# Mutating a helical minibinder against a HicA family toxin

The target is a HicA family addiction module toxin from the Terrabacteria group: MLLTVVIQLNQLLKLSKLLYESISGKQLCKIVEQKGWVVRRITGSHHIYENPESEQILSIPVHRNQDLKIGTLKALMKIAQLSEEDLL

The starting design is an 88-residue minibinder: SRRIRRELYLLHKALERIKDGLVNAGDLEAAARKAIRGENRLIRRMKRLFASIPDSDKSARAAVKEVIRLLKKLSKSAQDLLAALEAQ

Folding the sequences together gives this model.
Amino acid sequence: MLLTVVIQLNQLLKLSKLLYESISGKQLCKIVEQKGWVVRRITGSHHIYENPESEQILSIPVHRNQDLKIGTLKALMKIAQLSEEDLL
Amino acid sequence: SRRIRRELYLLHKALERIKDGLVNAGDLEAAARKAIRGENRLIRRMKRLFASIPDSDKSARAAVKEVIRLLKKLSKSAQDLLAALEAQ
Repeated sequence: MLLTVVIQLNQLLKLSKLLYESISGKQLCKIVEQKGWVVRRITGSHHIYENPESEQILSIPVHRNQDLKIGTLKALMKIAQLSEEDLL
Repeated sequence: SRRIRRELYLLHKALERIKDGLVNAGDLEAAARKAIRGENRLIRRMKRLFASIPDSDKSARAAVKEVIRLLKKLSKSAQDLLAALEAQ
């Protein structure tokens, strides 16, 4: 009985994480702007950001409301020094 | 969409606390009672979220509806666990 409850908890944990990690490039742009990143130019689908506090360039692909691939999102978060809580 | 992600993140964190409480319980009966209260609060919260999603957003409605279905299944399993513990 406890095992069944734990299995069902794990199913919900996996689903909820998949669902809340879905974020678009457009949404990420708004978040990084709140963190002091400033858009410098738009090249094709990529919005190019700079931040006085960082030596790095942040290049965010924006395709209407399409969600970023998870690997791309994680890489951009690392450059922007974002936590999962910053996306919320 | 940001509100939906925030609610699903909060759900995820609450589920982690429920799981940890059950797995690490010294008093499993007390932990099961606490888990049921938490799960029922989450069901109510997700039902409110579902009611706030416009009919046109079919994917978000389907996702939240599935979360509610799994939460109800979890609550039933937790209640069965508690009943078995109370019978001992």

The site is largely helical and lies mostly near the target's N-terminus. Hydrophobic target residues such as L2, V5, L9, L12, L13 and L19 sit among polar ones like Q8, N10 and S16, with the C-terminal L87 and L88 nearby. The binder meets this surface mainly with helices 1 and 3.

Every structure and outcome here comes from computation, and nothing was measured at the bench. Each variant is built on the baseline, the best design up to that point, and compared with it.

## E16R

Binder E16, on helix 1, rests against target L13. Is the E16R variant predicted to be a poorer binder than the starting design?

Result: No, an equivalent one, and the baseline stays. The arginine only grazes L13, so neither that contact nor the sign of the charge seems to matter much in this setting.

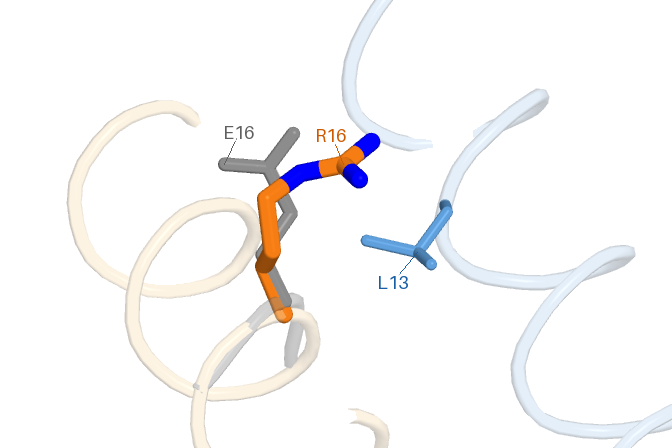
E16R beside target L13, with the old side chain in gray, the new one in orange and target residues in blue. Throughout, dashed lines are the polar contacts of just the one model drawn; some don't hold up in repeat predictions, and the text doesn't count them.

## R2M/L74S

Binder R2, on helix 1, lies against target L88 and hydrogen-bonds to its backbone. Binder L74, on helix 3, covers target V5, L9 and L12. With R2M/L74S, does the modelled binder hold on any differently?

Result: Not really, and neither mutation is kept. M2 hardly reaches target L88, and S74 just brushes target Q8, L9 and L12. Binder K84's eventual role aside, small changes follow elsewhere: binder A84 leaves target M1, while binder K19 and E66 settle against target N10 and L15. These may offset the losses, or the lost contacts may be dispensable.

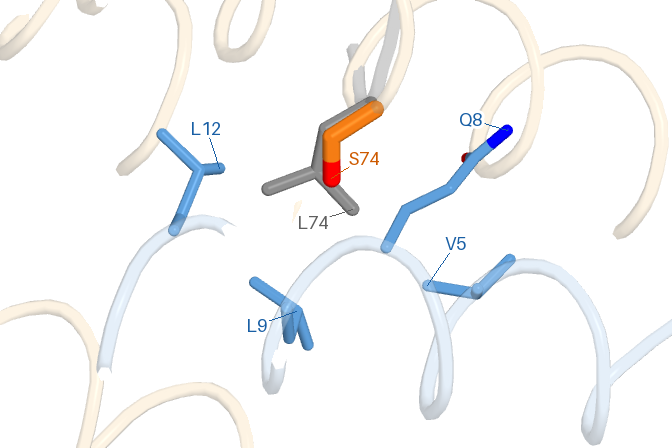
L74S with target V5, Q8, L9 and L12.

## R6A/L71I/L74F

Binder R6, on helix 1, skims target L88. On helix 3, L71 contacts target L12, and L74 sits on target V5, L9 and L12. Should we expect R6A/L71I/L74F to be a downgrade?

Result: No, it is a lateral move in the prediction and is set aside. All three replacements keep the same partners. Exchanging one hydrophobic side chain for another apparently preserves the packing without adding to it.

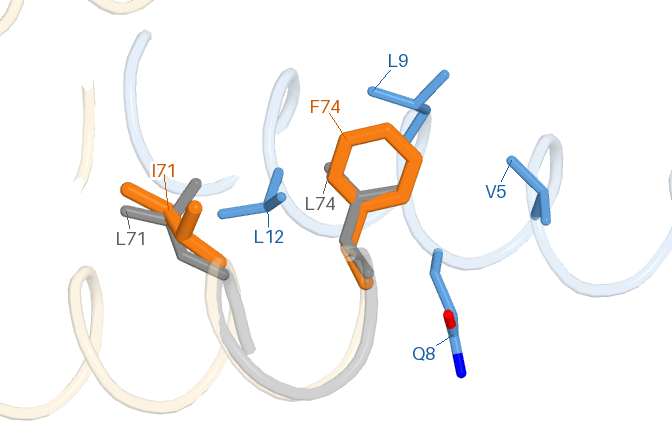
L74F and L71I with target V5, Q8, L9 and L12.

## L8Y/L11Y

On helix 1, binder L8 packs against target L19, and binder L11 lightly touches target S16. Does L8Y/L11Y come out as a poorer binder in the model?

Result: No, it is about equal, so the baseline holds. Y8 reaches both target L19 and Y20, and Y11 presses on target S16. However, binder R5, A63 and L71 lose their contacts with target I23, L19 and L12, respectively. The gains and losses may simply cancel.

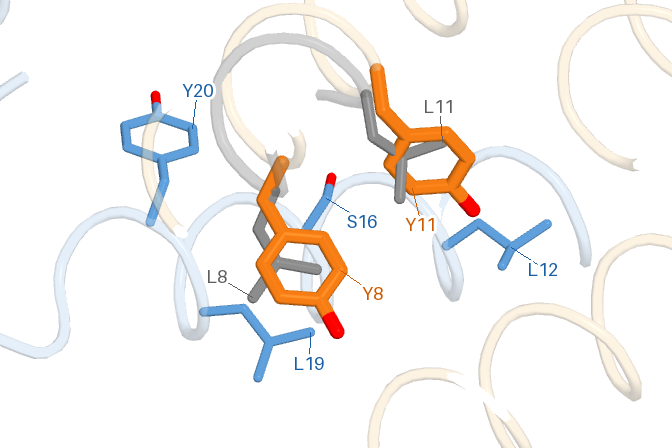
L8Y and L11Y with target L12, S16, L19 and Y20.

## L8W/A84K

Binder L8 again starts on target L19, while binder A84, late in helix 3, touches target M1. Does L8W/A84K change the predicted grip?

Result: Yes, it is predicted to hold on better, and both mutations enter the baseline. W8 spans target L19 and Y20, and binder L11 now packs against target S16, although binder A63 leaves target L19. K84 makes only glancing contact with target M1.

Tryptophan's broad ring is a plausible source of the gain, but it is not tested alone. Tyrosine reached the same two residues with no net benefit alongside L11Y, so reaching them is not enough by itself.

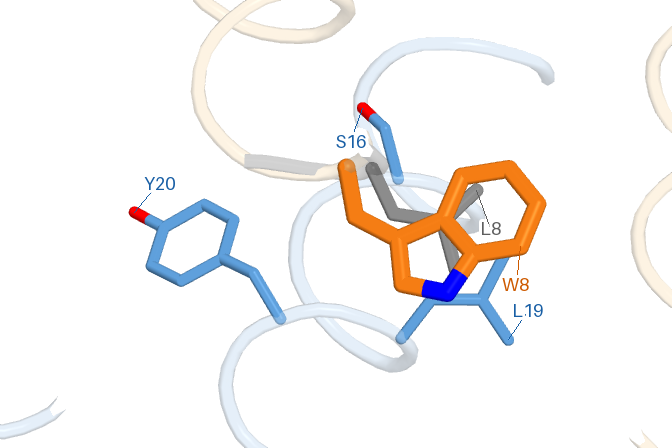
L8W with target S16, L19 and Y20.

## H12E/K19L/L70F

Binder H12, on helix 1, nestles among target L13, S16, K17 and Y20, hydrogen-bonding to S16 and the backbone of L13. Binder K19 lies on target L9 and hydrogen-bonds to target N10, and binder L70 contacts target L12. Is H12E/K19L/L70F a computed step down?

Result: Yes, a large one, and it is dropped. E12 retains only target K17. The binder's new L19 touches target V6 and L9 but cannot bond to N10, and F70 spreads over target Q8, Q11 and L12. Binder R5 also trades its backbone hydrogen bond from target L87 to E21.

A carboxylate in a partly hydrophobic spot could be costly, as could the missing bond to N10. The three mutations cannot be separated here.

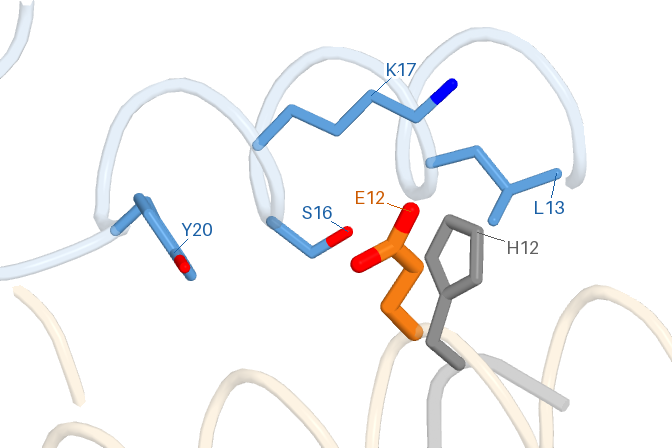
H12E with target L13, S16, K17 and Y20.

## L74K

Binder L74 covers target V5, L9 and L12. Is L74K expected to bind more poorly than the baseline?

Result: No, about equally, and the leucine stays. K74 contacts target Q8, L9 and L12, while binder K73 gives up Q8. Lysine's carbon chain can probably do some of leucine's packing while its charge stays near water. With serine and phenylalanine also tolerated in earlier combinations, this position looks permissive.

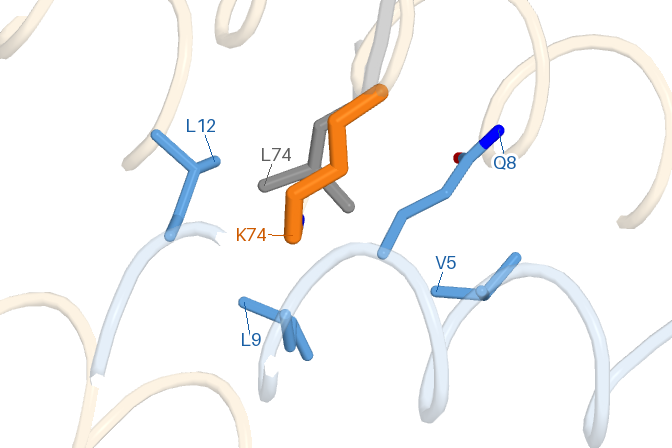
L74K with target V5, Q8, L9 and L12.

## I18M/L22N/L70E

On helix 1, binder I18 packs against target L9, and binder L22 grazes target L2, V5 and L9. On helix 3, binder L70 meets target L12. If we swap in I18M/L22N/L70E, does the modelled hold change?

Result: No, it is much as before, and nothing is carried forward. M18 and N22 only brush target L9, while E70 still lies on target L12. Binder L15 picks up target L9 and binder E66 picks up target L15, perhaps compensating as binder L28 and K73 lose target L2 and Q8.

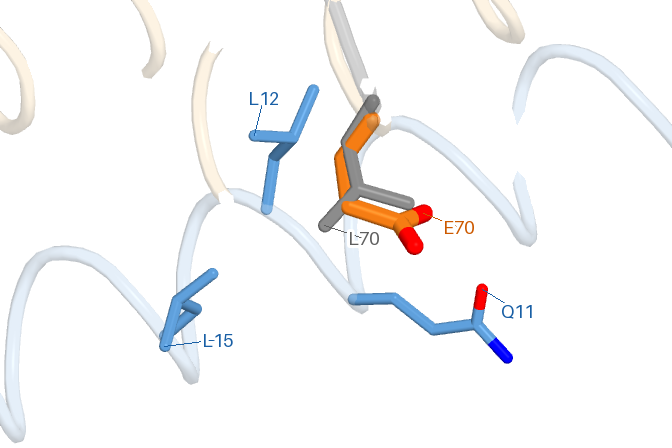
L70E with target Q11, L12 and L15.

## W8K/L11I

Binder W8 lies across target L19 and Y20, and binder L11 rests on target S16. Should W8K/L11I count as a predicted downgrade?

Result: Yes, a severe one, and it is discarded. The binder adopts a different pose, with K8 on target L2 and I11 on target V5. Leucine, tyrosine and tryptophan at position 8 all keep hold of target L19, which suggests that a hydrophobic side chain there helps set the binder's placement. L11I could also contribute.

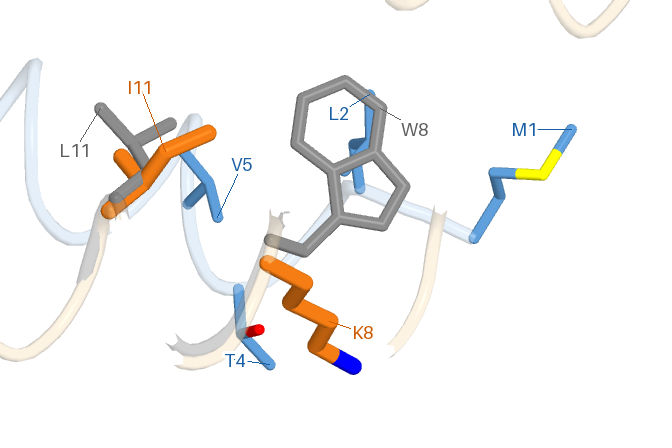
W8K and L11I with target M1, L2, T4 and V5, with the baseline binder superimposed on the variant.

## R6M/L15S/L22V

Binder L15, midway along helix 1, packs against target L12 and L13. Binder R6 skims target L88, and binder L22 skims target L2, V5 and L9. Is R6M/L15S/L22V a poorer binder by prediction?

Result: Yes, far poorer, and the baseline stands. The model finds no reliable placement, so there are no new contacts to read. L15S is a natural suspect, since a small polar serine cannot cover two leucines, but the other mutations may share the blame.

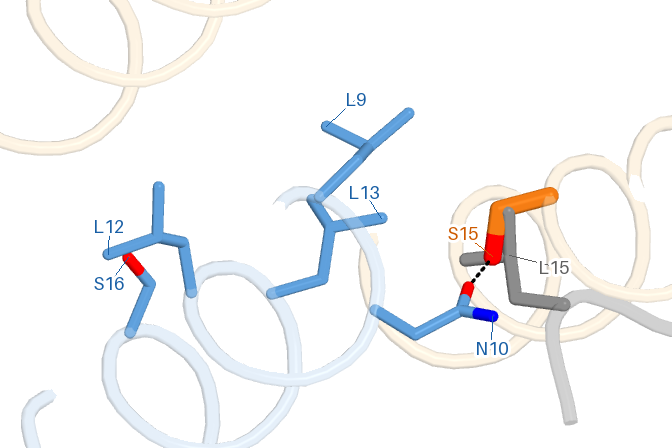
L15S with target L9, N10, L12, L13 and S16.

## H12L

Binder H12 touches target L13, S16, K17 and Y20 and hydrogen-bonds to S16 and the L13 backbone. Does H12L alter how well the binder is predicted to hold on?

Result: Yes, the predicted hold improves, and H12L joins the baseline. The leucine packs only against target S16. Histidine's hydrogen bonds are gone, as is the one from binder R2 to target L88.

The contacts alone do not explain the gain. Leucine favors helices and is cheaper to bury than a polar side chain, which would also fit the poor showing of the variant with glutamate here.

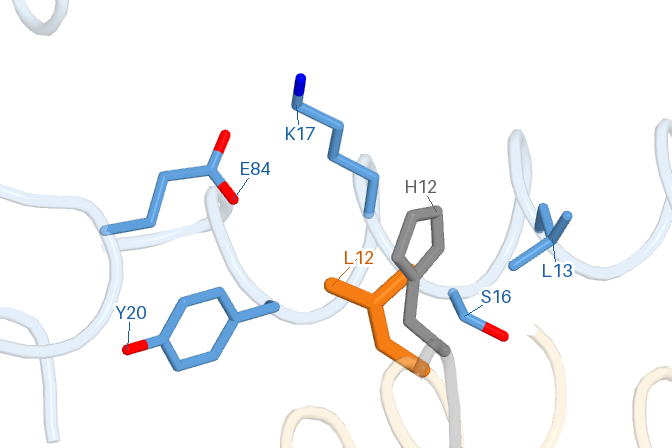
H12L with target L13, S16, K17, Y20 and E84.

## L11G/K19R/L28V

Binder L11 sits on target S16, binder K19 hydrogen-bonds to target N10, and binder L28, on helix 2, contacts target L2. Does the model rate L11G/K19R/L28V a downgrade?

Result: Yes, a steep one with no trustworthy pose, so it is left behind. Glycine removes a packing side chain and may loosen helix 1. Arginine alters the reach toward target N10, and valine shortens the reach toward target L2. Any of these could be responsible.

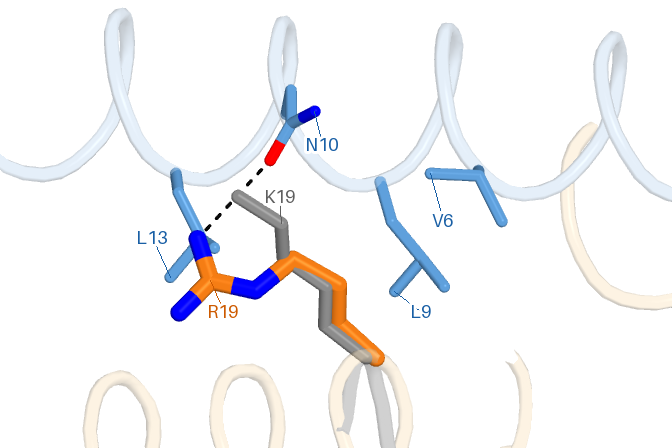
K19R with target V6, L9, N10 and L13.

## E16R

Binder E16 still rests on target L13, but the baseline now carries L8W, H12L and A84K. Is E16R predicted to be a poorer binder in this setting?

Result: Yes, poorer, and it is not adopted. R16 also packs against target L13, so the contacts offer no explanation. The same mutation was neutral in the starting design, which shows that its effect depends on the surrounding sequence.

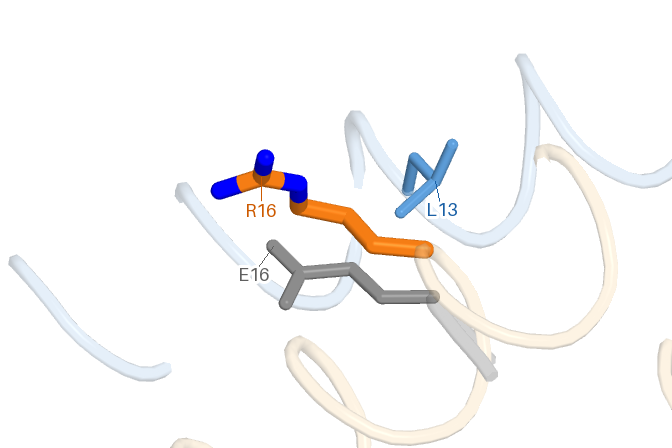
E16R with target L13.

## S1K/E66D

Binder S1 has no lasting contact with the target in this baseline, and binder E66, on helix 3, just reaches target L15. Does S1K/E66D make a difference to the computed hold?

Result: Not really, and the baseline is unchanged. Neither K1 nor D66 engages the target consistently, so these peripheral positions probably contribute little.

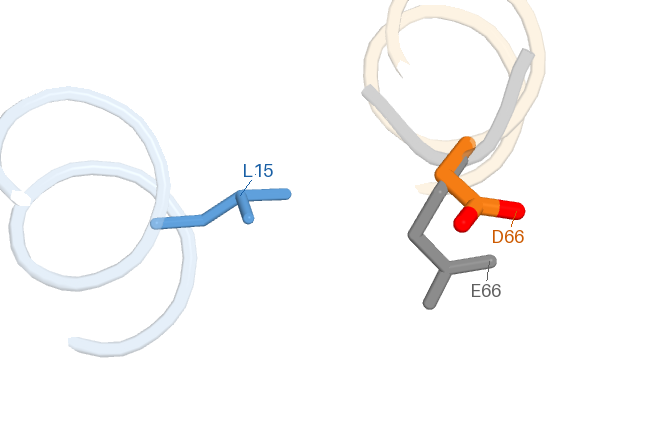
E66D with target L15.

## L22Q

Binder L22 lightly touches target L2, V5 and L9. Should L22Q be considered a downgrade in predicted binding?

Result: Yes, a major one, and it is rejected. The model can no longer place the binder with confidence, which such light contacts do little to explain. Leucine may shelter the hydrophobic patch or support the binder's own fold. Yet asparagine was tolerated alongside I18M/L70E on an earlier baseline, so this is no blanket ban on polar residues.

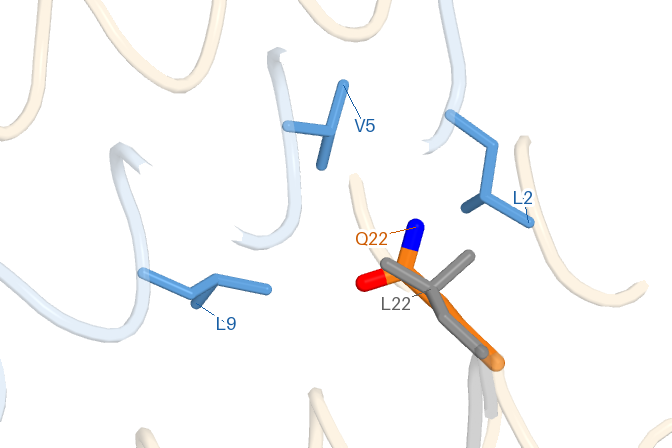
L22Q with target L2, V5 and L9, with the variant superimposed on the baseline.

## E16R/V23E/A30K

Binder E16 lies on target L13, binder V23 grazes target V6, and binder A30, on helix 2, makes no steady contact. Is E16R/V23E/A30K expected to be a poorer binder than the baseline?

Result: No, it is predicted to be a better one and becomes the new baseline. R16 now forms a salt bridge with target E84, despite lying near the like-charged target K17. E23 still only grazes target V6, and K30 stays off the interface.

The salt bridge may help, but E16R alone hurt this same baseline. The gain therefore depends on V23E, A30K or both, perhaps through the binder's shape or charge distribution.

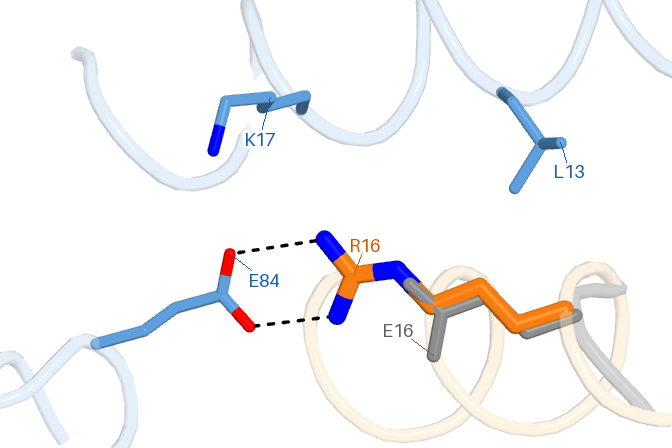
E16R with target L13, K17 and E84.

## What this target wants

The best design carries L8W/H12L/E16R/V23E/A30K/A84K. It is predicted to bind far better than the starting design, with a confidently modelled interface.

Its sequence is: SRRIRREWYLLLKALRRIKDGLENAGDLEKAARKAIRGENRLIRRMKRLFASIPDSDKSARAAVKEVIRLLKKLSKSAQDLLAKLEAQ

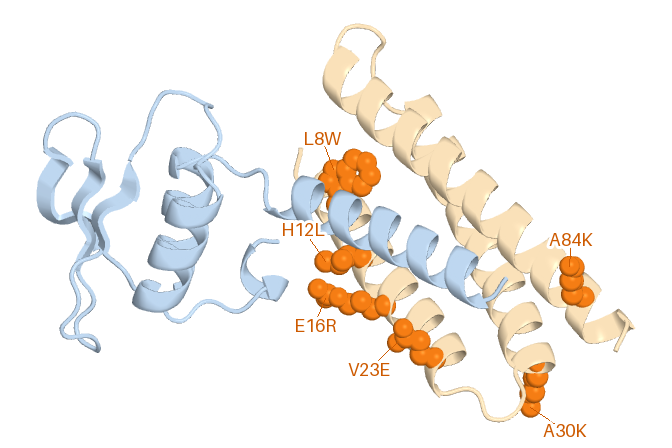
The whole final complex, with the target in pale blue, the binder in pale orange and side chains that differ from the start as orange spheres.

The predictions favor a largely hydrophobic face on binder helix 1. That means tryptophan at 8 over target L19 and Y20, leucines at 11 and 12 against target S16, leucine at 15 on target L12 and L13, and leucine at 22 near target L9. Of these, only positions 12 and 22 were changed alone.

Polar contacts border that face in the final model. Binder R5 bonds to the backbone of target L87, binder K19 to target N10, and binder S77 to target Q8. Arginine at 16 can pair with target E84, but is favored only in the company of V23E/A30K.

Helix 3 supplies more hydrophobic cover, with binder V67 on target L15, binder L70, L71 and L74 around target L12, and binder L81 on target M1 and L2. It appears more forgiving, especially at 74.

The predictions argue most directly against glutamine at binder position 22. They also disfavor combinations that put lysine at 8 or glutamate at 12, shrink the side chains at 11 or 15, or replace K19.